The starting design is a 71-residue helical minibinder against a 4Fe-4S ferredoxin-type domain-containing protein from Vibrionaceae.

Target sequence: MHQSESVDLSKRRLFSFRRAPVEQAQEPRVKARPPYALEESMFTRLCDGCGKCASACPSQIIEMVDGVAALDISYSACDLCGACKSACPTLALSNQIESTGLIATISNSCENLYGYCGSCEDSCPYDALQWQDDAKPKIDAAKCKGCGQCAQSCYNSMINFDLKR

Starting design: QSREQKEMAIMLRKVRRHFKKIVRRFKKSGKKGQKKIKKGMRRLIRFLEEKAPHEKQPREYMRELRKLIRQ

The binder meets a mostly loop-built surface with its first two helices. Along helix 1, R3, K6, I10 and R13 contact target Y75, while K14, V15 and H18 lie against target Y155. Helix 2 reaches that same tyrosine with L44 and F47. A third target tyrosine, Y116, sits among binder I22, R25, K36 and I37. Salt bridges join binder R25 to target E121, binder K36 to target D133 and D134, and binder R43 to target E111.

All structures and effects on binding here are computed predictions, not measurements. Each design is made from, and compared with, the best one so far, called the parent.

## Design 1: K39R

Binder K39, in helix 2, has no steady contact with the target. Owing to K39R, the complex is predicted to strengthen greatly, and this design becomes the parent.

The arginine only grazes target Y114 and G115, but nearby binder K36 gains contact with target G115 and a backbone-to-backbone hydrogen bond with target Y116. The benefit may come from seating helix 2 better against this loop.

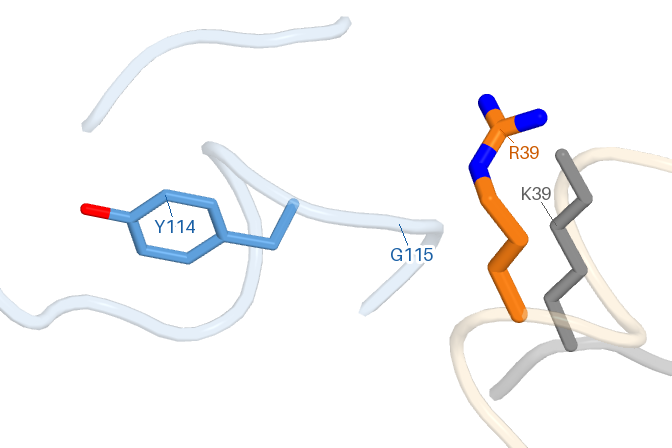
K39R beside target Y114 and G115, with the old side chain in gray, the new one in orange and target residues in blue. The close-ups each come from a single predicted structure, whose polar contacts are dashed; only those that persist from model to model count as bonds in the text.

## Design 2: R13A

In the parent, R13 of binder helix 1 makes only light contact with target Q152. For R13A, the model expects binding to fall sharply, so R13 stays.

Alanine has no steady target contact, and binder R17 shifts its hydrogen bond from target S153 to the backbone of target Q152. The long, charged side chain may help position its neighbors, though the contacts hardly explain so large a loss.

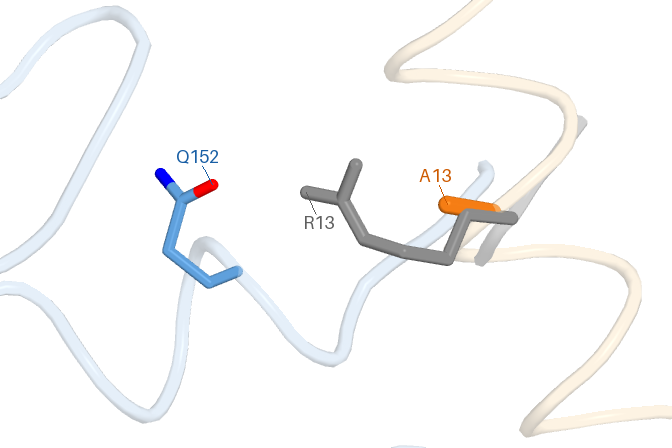
R13A near target Q152.

## Design 3: G40V

Binder G40, in helix 2, just brushes target G115 and Y116. Swapping in G40V is expected to leave a much weaker binder, and the change is dropped.

Valine presses against target Y116 and C117, while binder H18 loses its contact with that cysteine. Glycine probably lets the helix approach the loop more closely than a branched side chain allows.

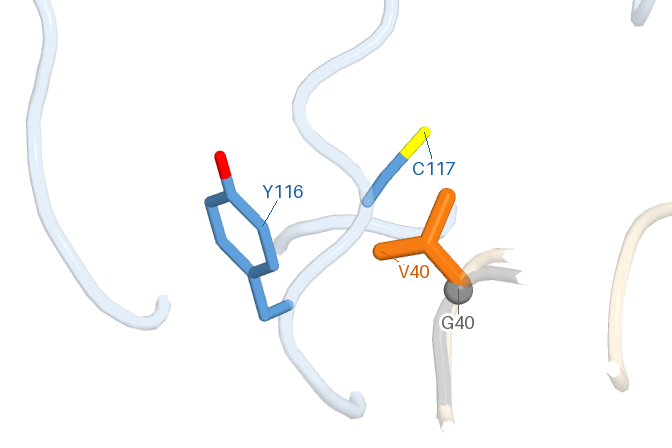
G40V with target Y116 and C117, the old binder overlaid on the new pose.

## Design 4: F47L

Binder F47, in helix 2, rests against target Y155 and N156. If F47L were made, binding would probably be badly compromised, according to the model. The parent keeps F47.

Leucine reaches the same two residues, but binder R3 loses its hydrogen bond to target Y75 and binder K21 its packing against target G118. A broad aromatic ring likely covers this patch better than a smaller aliphatic group.

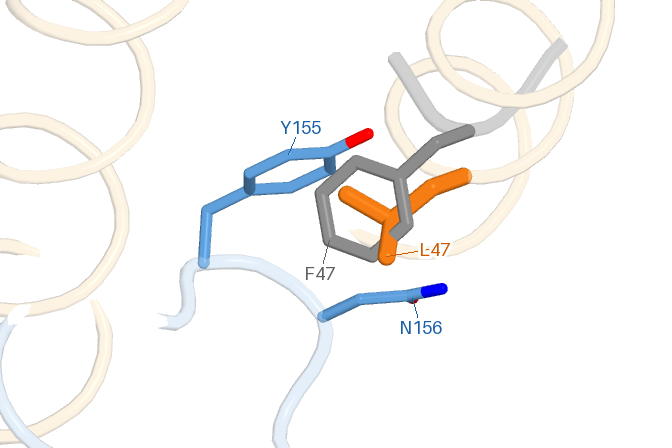
F47L against target Y155 and N156.

## Design 5: L44I

Binder L44, a turn earlier in helix 2, also touches target Y155. L44I makes predicted binding much weaker and is not kept.

Isoleucine still meets the tyrosine, but contacts elsewhere slip, including that of binder K36 with target G115. The two side chains are the same size, so shape is the likely cause: isoleucine branches next to the backbone and may sit awkwardly here.

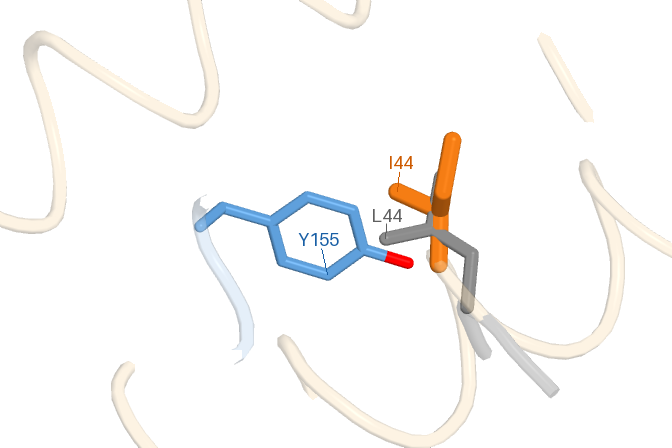
L44I next to target Y155.

## Design 6: G40E

This change puts an acid at binder G40, which lightly contacts target G115 and Y116. Due to G40E, the modelled interaction is severely undermined, and glycine stays.

Glutamate lies against target Y116, and binder H18 again loses target C117. A hydrophobic and a charged replacement share this effect, which suggests that the main problem is lack of room.

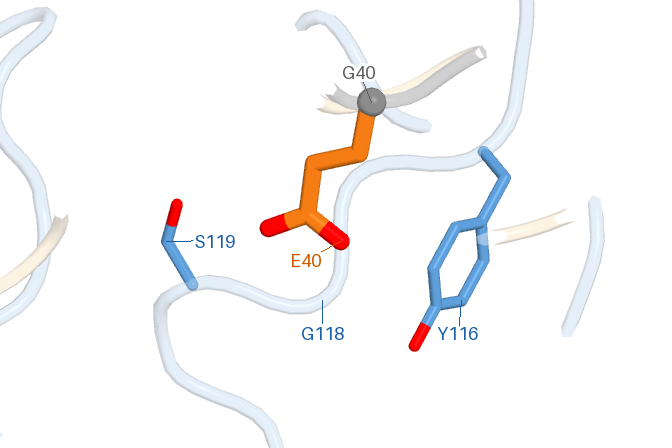
G40E with target Y116, G118 and S119, the old binder overlaid on the new pose.

## Design 7: I37Q and F47W

In binder helix 2, I37 touches target Y116, and F47 touches target Y155 and N156. Owing to I37Q and F47W together, the complex is predicted to weaken greatly. Neither is kept.

Both new residues retain these partners, and tryptophan adds a hydrogen bond to target N156. Glutamine may be too polar for its place, or tryptophan too bulky, but the two effects cannot be separated.

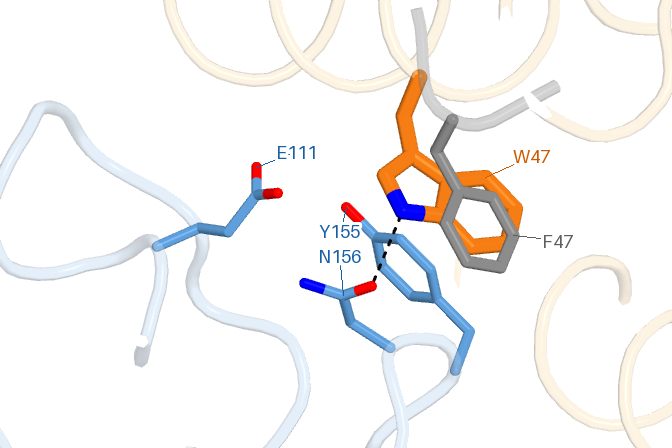
F47W with target E111, Y155 and N156.

## Design 8: K6M

Binder K6, early in helix 1, lies along target Y75. For K6M, the model expects binding to fall, so lysine remains.

Methionine keeps the tyrosine contact, while the distant backbone hydrogen bond between binder K36 and target Y116 disappears. Methionine is nearly as long as lysine but neutral, which hints that positive charge matters here.

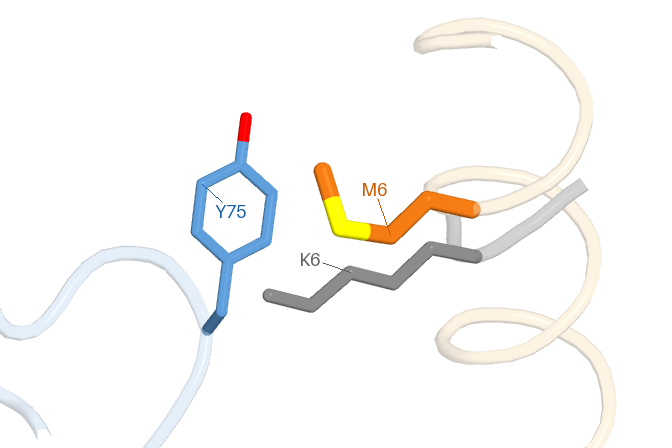
K6M beside target Y75.

## Design 9: K36Y

Binder K36, in helix 2, touches target G115 and Y116, bonds backbone to backbone with the latter, and forms salt bridges with target D133 and D134. Swapping in K36Y is predicted to leave a far weaker binder, and the parent stands.

Tyrosine contacts target Y116 and D134 and hydrogen-bonds to that aspartate, but both salt bridges and the backbone bond are gone. A neutral ring seems a poor substitute for a flexible cation beside two acids.

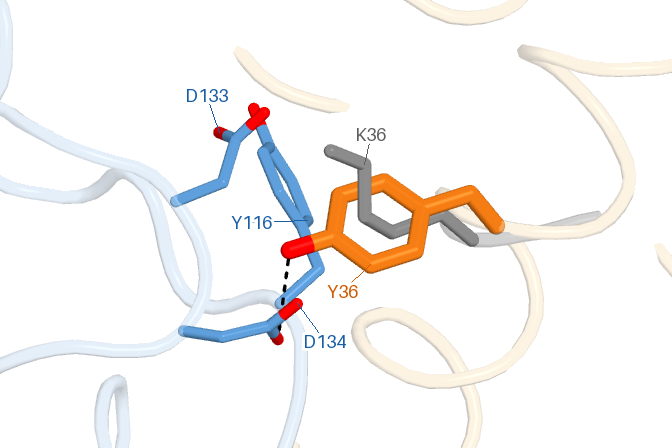
K36Y with target Y116, D133 and D134, the old binder overlaid on the new pose.

## Design 10: I37V

This change trims one carbon from binder I37, which sits against target Y116. If I37V were made, binding would probably be improved, the model predicts. The new parent carries K39R and I37V.

Valine touches the same tyrosine, and no other contacts change. The smaller side chain may let the ring settle more comfortably, though the contacts themselves offer no explanation.

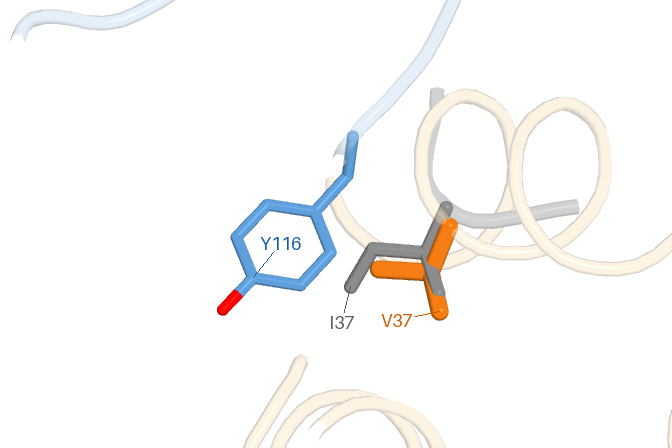
I37V against target Y116.

## Design 11: H18Y

Binder H18, in helix 1, contacts target C117 and Y155 and hydrogen-bonds to target S119. H18Y makes computed binding far weaker, so histidine stays.

Tyrosine spreads over target C117, G118, S119 and Y155 without making that hydrogen bond, and binder K36 loses its backbone bond to target Y116. The compact, polar histidine ring probably fits a space where tyrosine crowds the loop.

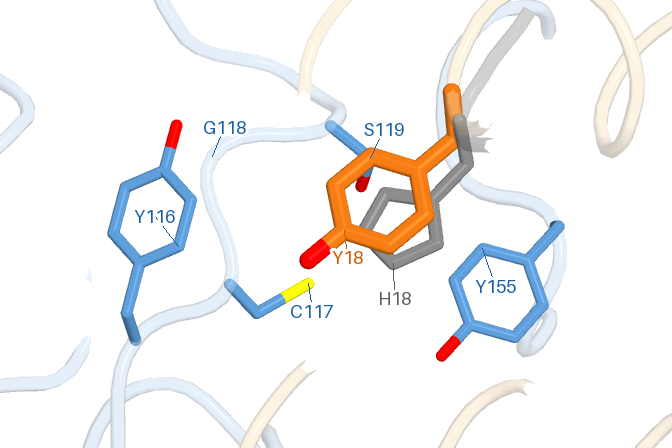
H18Y among target Y116, C117, G118, S119 and Y155.

## Design 12: V37M

The parent's V37 contacts target Y116 from helix 2. Due to V37M, the predicted interaction is heavily undermined, and valine is retained.

Methionine still reaches the tyrosine, but binder I22 no longer does, and binder K36 loses target G115. New salt bridges from binder K21 and R25 to target D122 and E121, respectively, do not make up the loss. With valine ahead of both isoleucine and methionine, this position appears to suit a short side chain.

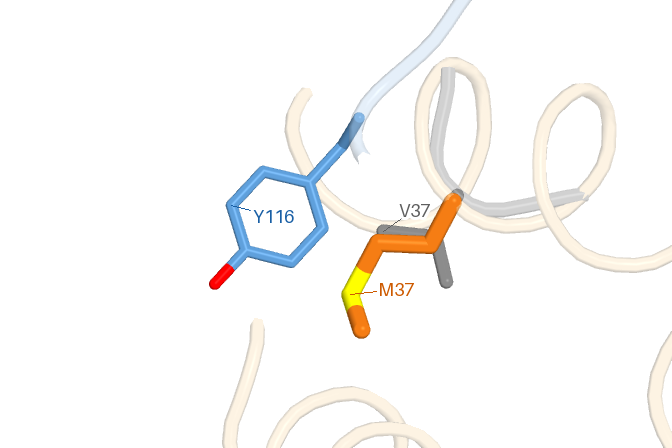
V37M against target Y116.

## Design 13: K14M

Binder K14, in helix 1, hydrogen-bonds to the backbone of target A151 and lies against target Q152 and Y155. Owing to K14M, the complex is expected to weaken greatly, and the change is dropped.

The model cannot place this binder reliably, so its new contacts are unknown. Methionine lacks the amino group that lysine can offer a backbone carbonyl, which is a plausible cause.

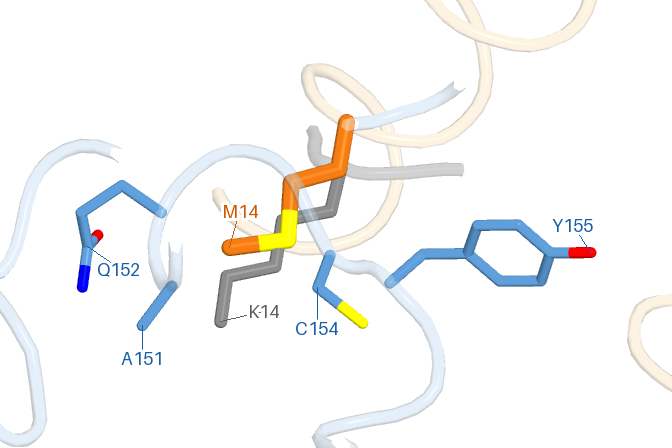
K14M with target A151, Q152, C154 and Y155.

## Design 14: R25K and L44F

Binder R25, in helix 1, touches and hydrogen-bonds to target Y116, while binder L44 meets target Y155. For R25K with L44F, the model expects binding to rise. Both join K39R and I37V in the parent.

Lysine stays against target Y116 without the hydrogen bond. Phenylalanine contacts target Y155, which binder V15 now leaves. Ring-to-ring packing could explain the gain, as could a slimmer residue at binder position 25, but neither change is tested alone.

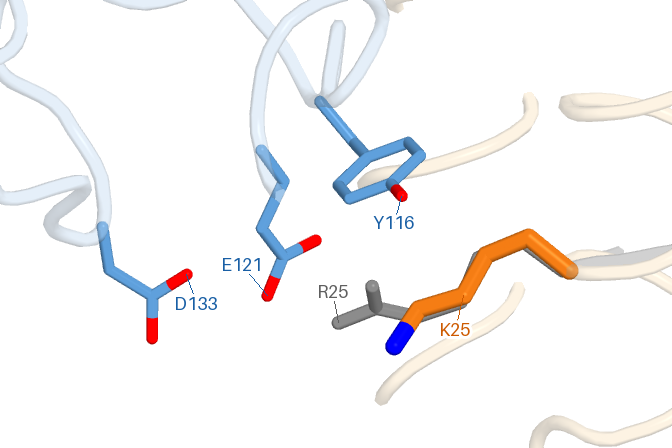
R25K with target Y116, E121 and D133.

## Design 15: R3K and E7K

Near the start of binder helix 1, R3 hydrogen-bonds to target Y75 and E7 skims the same residue. Swapping in R3K and E7K is predicted to leave about as good a binder, and the parent is unchanged.

Binder K3 has no steady target contact, and K7 remains at the fringe of the tyrosine. The lost hydrogen bond seems dispensable, unless the charge reversal compensates for it.

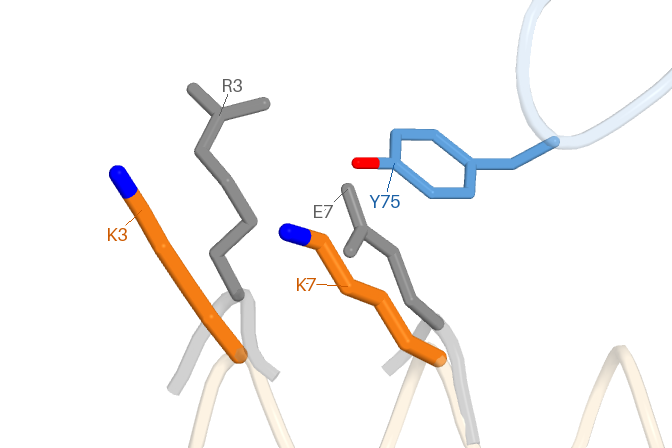
R3K and E7K near target Y75.

## Design 16: K14M

K14M is now made in the parent carrying K25 and F44, where binder K14 still bonds to the backbone of target A151 and touches target Q152 and Y155. If this change were made, predicted binding would probably be compromised, so K14 stays.

Methionine keeps both packing partners but loses the hydrogen bond, and binder R43 loses its packing against target E111. This supports the idea that lysine's charged tip matters beyond its hydrocarbon stem.

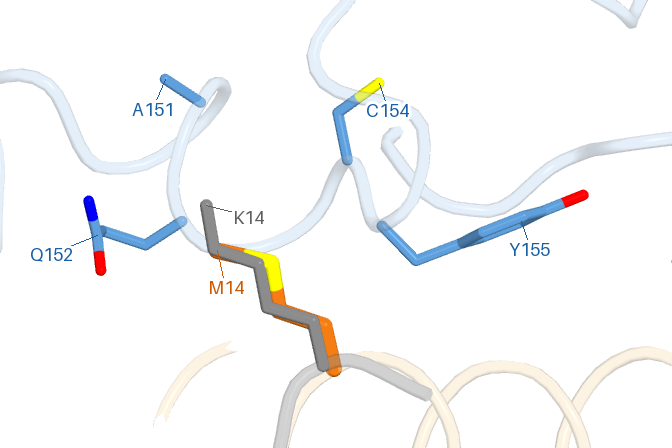
K14M beside target A151, Q152, C154 and Y155.

## Design 17: K67E

Binder K67 lies in helix 3 and has no steady target partner. K67E makes modelled binding essentially no different and is not carried forward.

Glutamate finds no partner either. The position is probably too far from the interface for its charge to matter much.

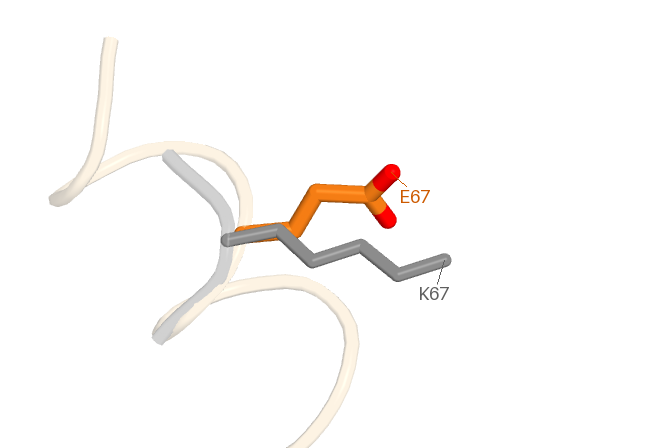
K67E, with no target residue near enough to draw.

## Design 18: K6R

Binder K6 rests against target Y75 from helix 1. With K6R, the predicted interaction is largely undisturbed, and the parent keeps lysine.

Arginine makes the same contact. Since neutral methionine fares worse, albeit in an earlier parent, this position seems to prefer a long, positive side chain of either kind.

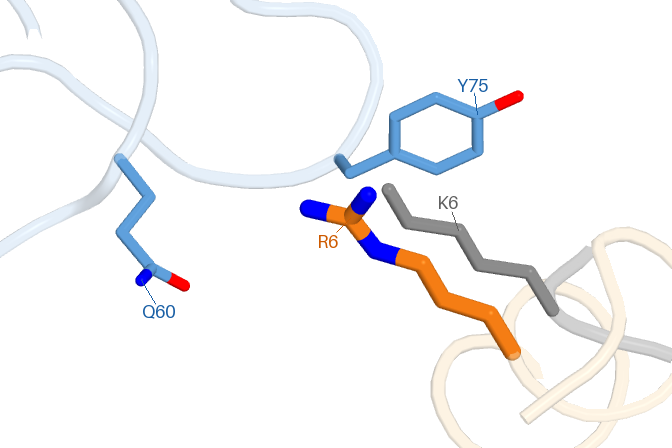
K6R with target Q60 and Y75.

## Design 19: K36H and R43W

In helix 2, binder K36 holds target G115 and Y116 and pairs with target D133 and D134. Binder R43 touches target Y114 and forms a salt bridge with target E111. Owing to K36H and R43W, the complex is predicted to weaken, and neither is kept.

Histidine preserves the contacts with target G115 and Y116, including the backbone bond, and tryptophan still meets target Y114. The salt bridges at both positions vanish, which likely explains the loss, though each change's share is unknown.

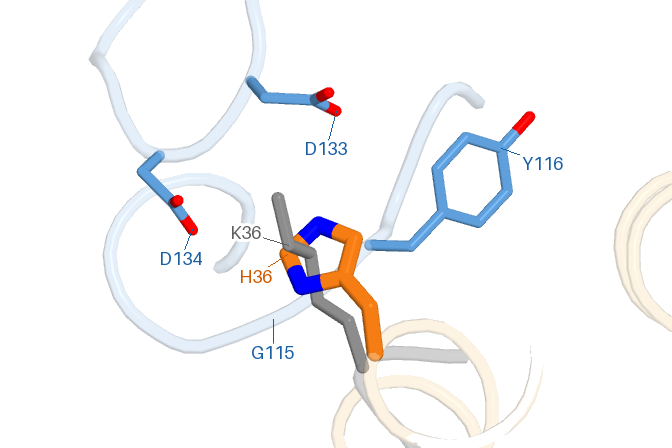
K36H with target G115, Y116, D133 and D134.

## The final design

The best design overall is design 14, which carries R25K, I37V, K39R and L44F. It is predicted to bind far better than the start, and its interface is modelled with confidence.

Final sequence: QSREQKEMAIMLRKVRRHFKKIVRKFKKSGKKGQKKVKRGMRRFIRFLEEKAPHEKQPREYMRELRKLIRQ

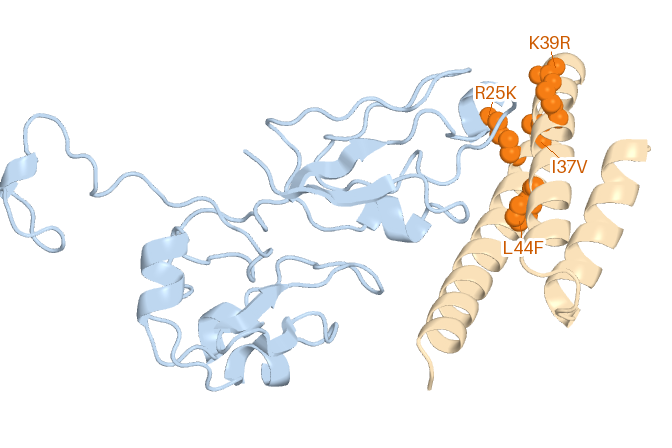
The whole final complex, with the target in pale blue, the binder in pale orange and side chains that differ from the start as orange spheres.

## What this target wants

The predictions favor a close fit around target Y116 and its loop. On the binder, that means a short valine at 37, glycine at 40 and histidine at 18, since larger replacements at each lower predicted binding sharply. Arginine at 39 gives the one large predicted gain despite little direct contact.

Around target Y155, the predictions favor phenylalanine at binder 47 and lysine at 14, whose tip can bond to the target backbone. Phenylalanine at 44 is favored together with lysine at 25. Leucine at 47 and isoleucine at 44 are best avoided.

The predictions also favor keeping positive side chains: binder K36 facing target D133 and D134, R13 on helix 1, lysine or arginine at 6 beside target Y75, and, less certainly, binder R43 facing target E111. Binder positions 3, 7 and 67 tolerate the changes tried. The main things to avoid are crowding the target's Y116 loop and trading the binder's interfacial cations for neutral residues.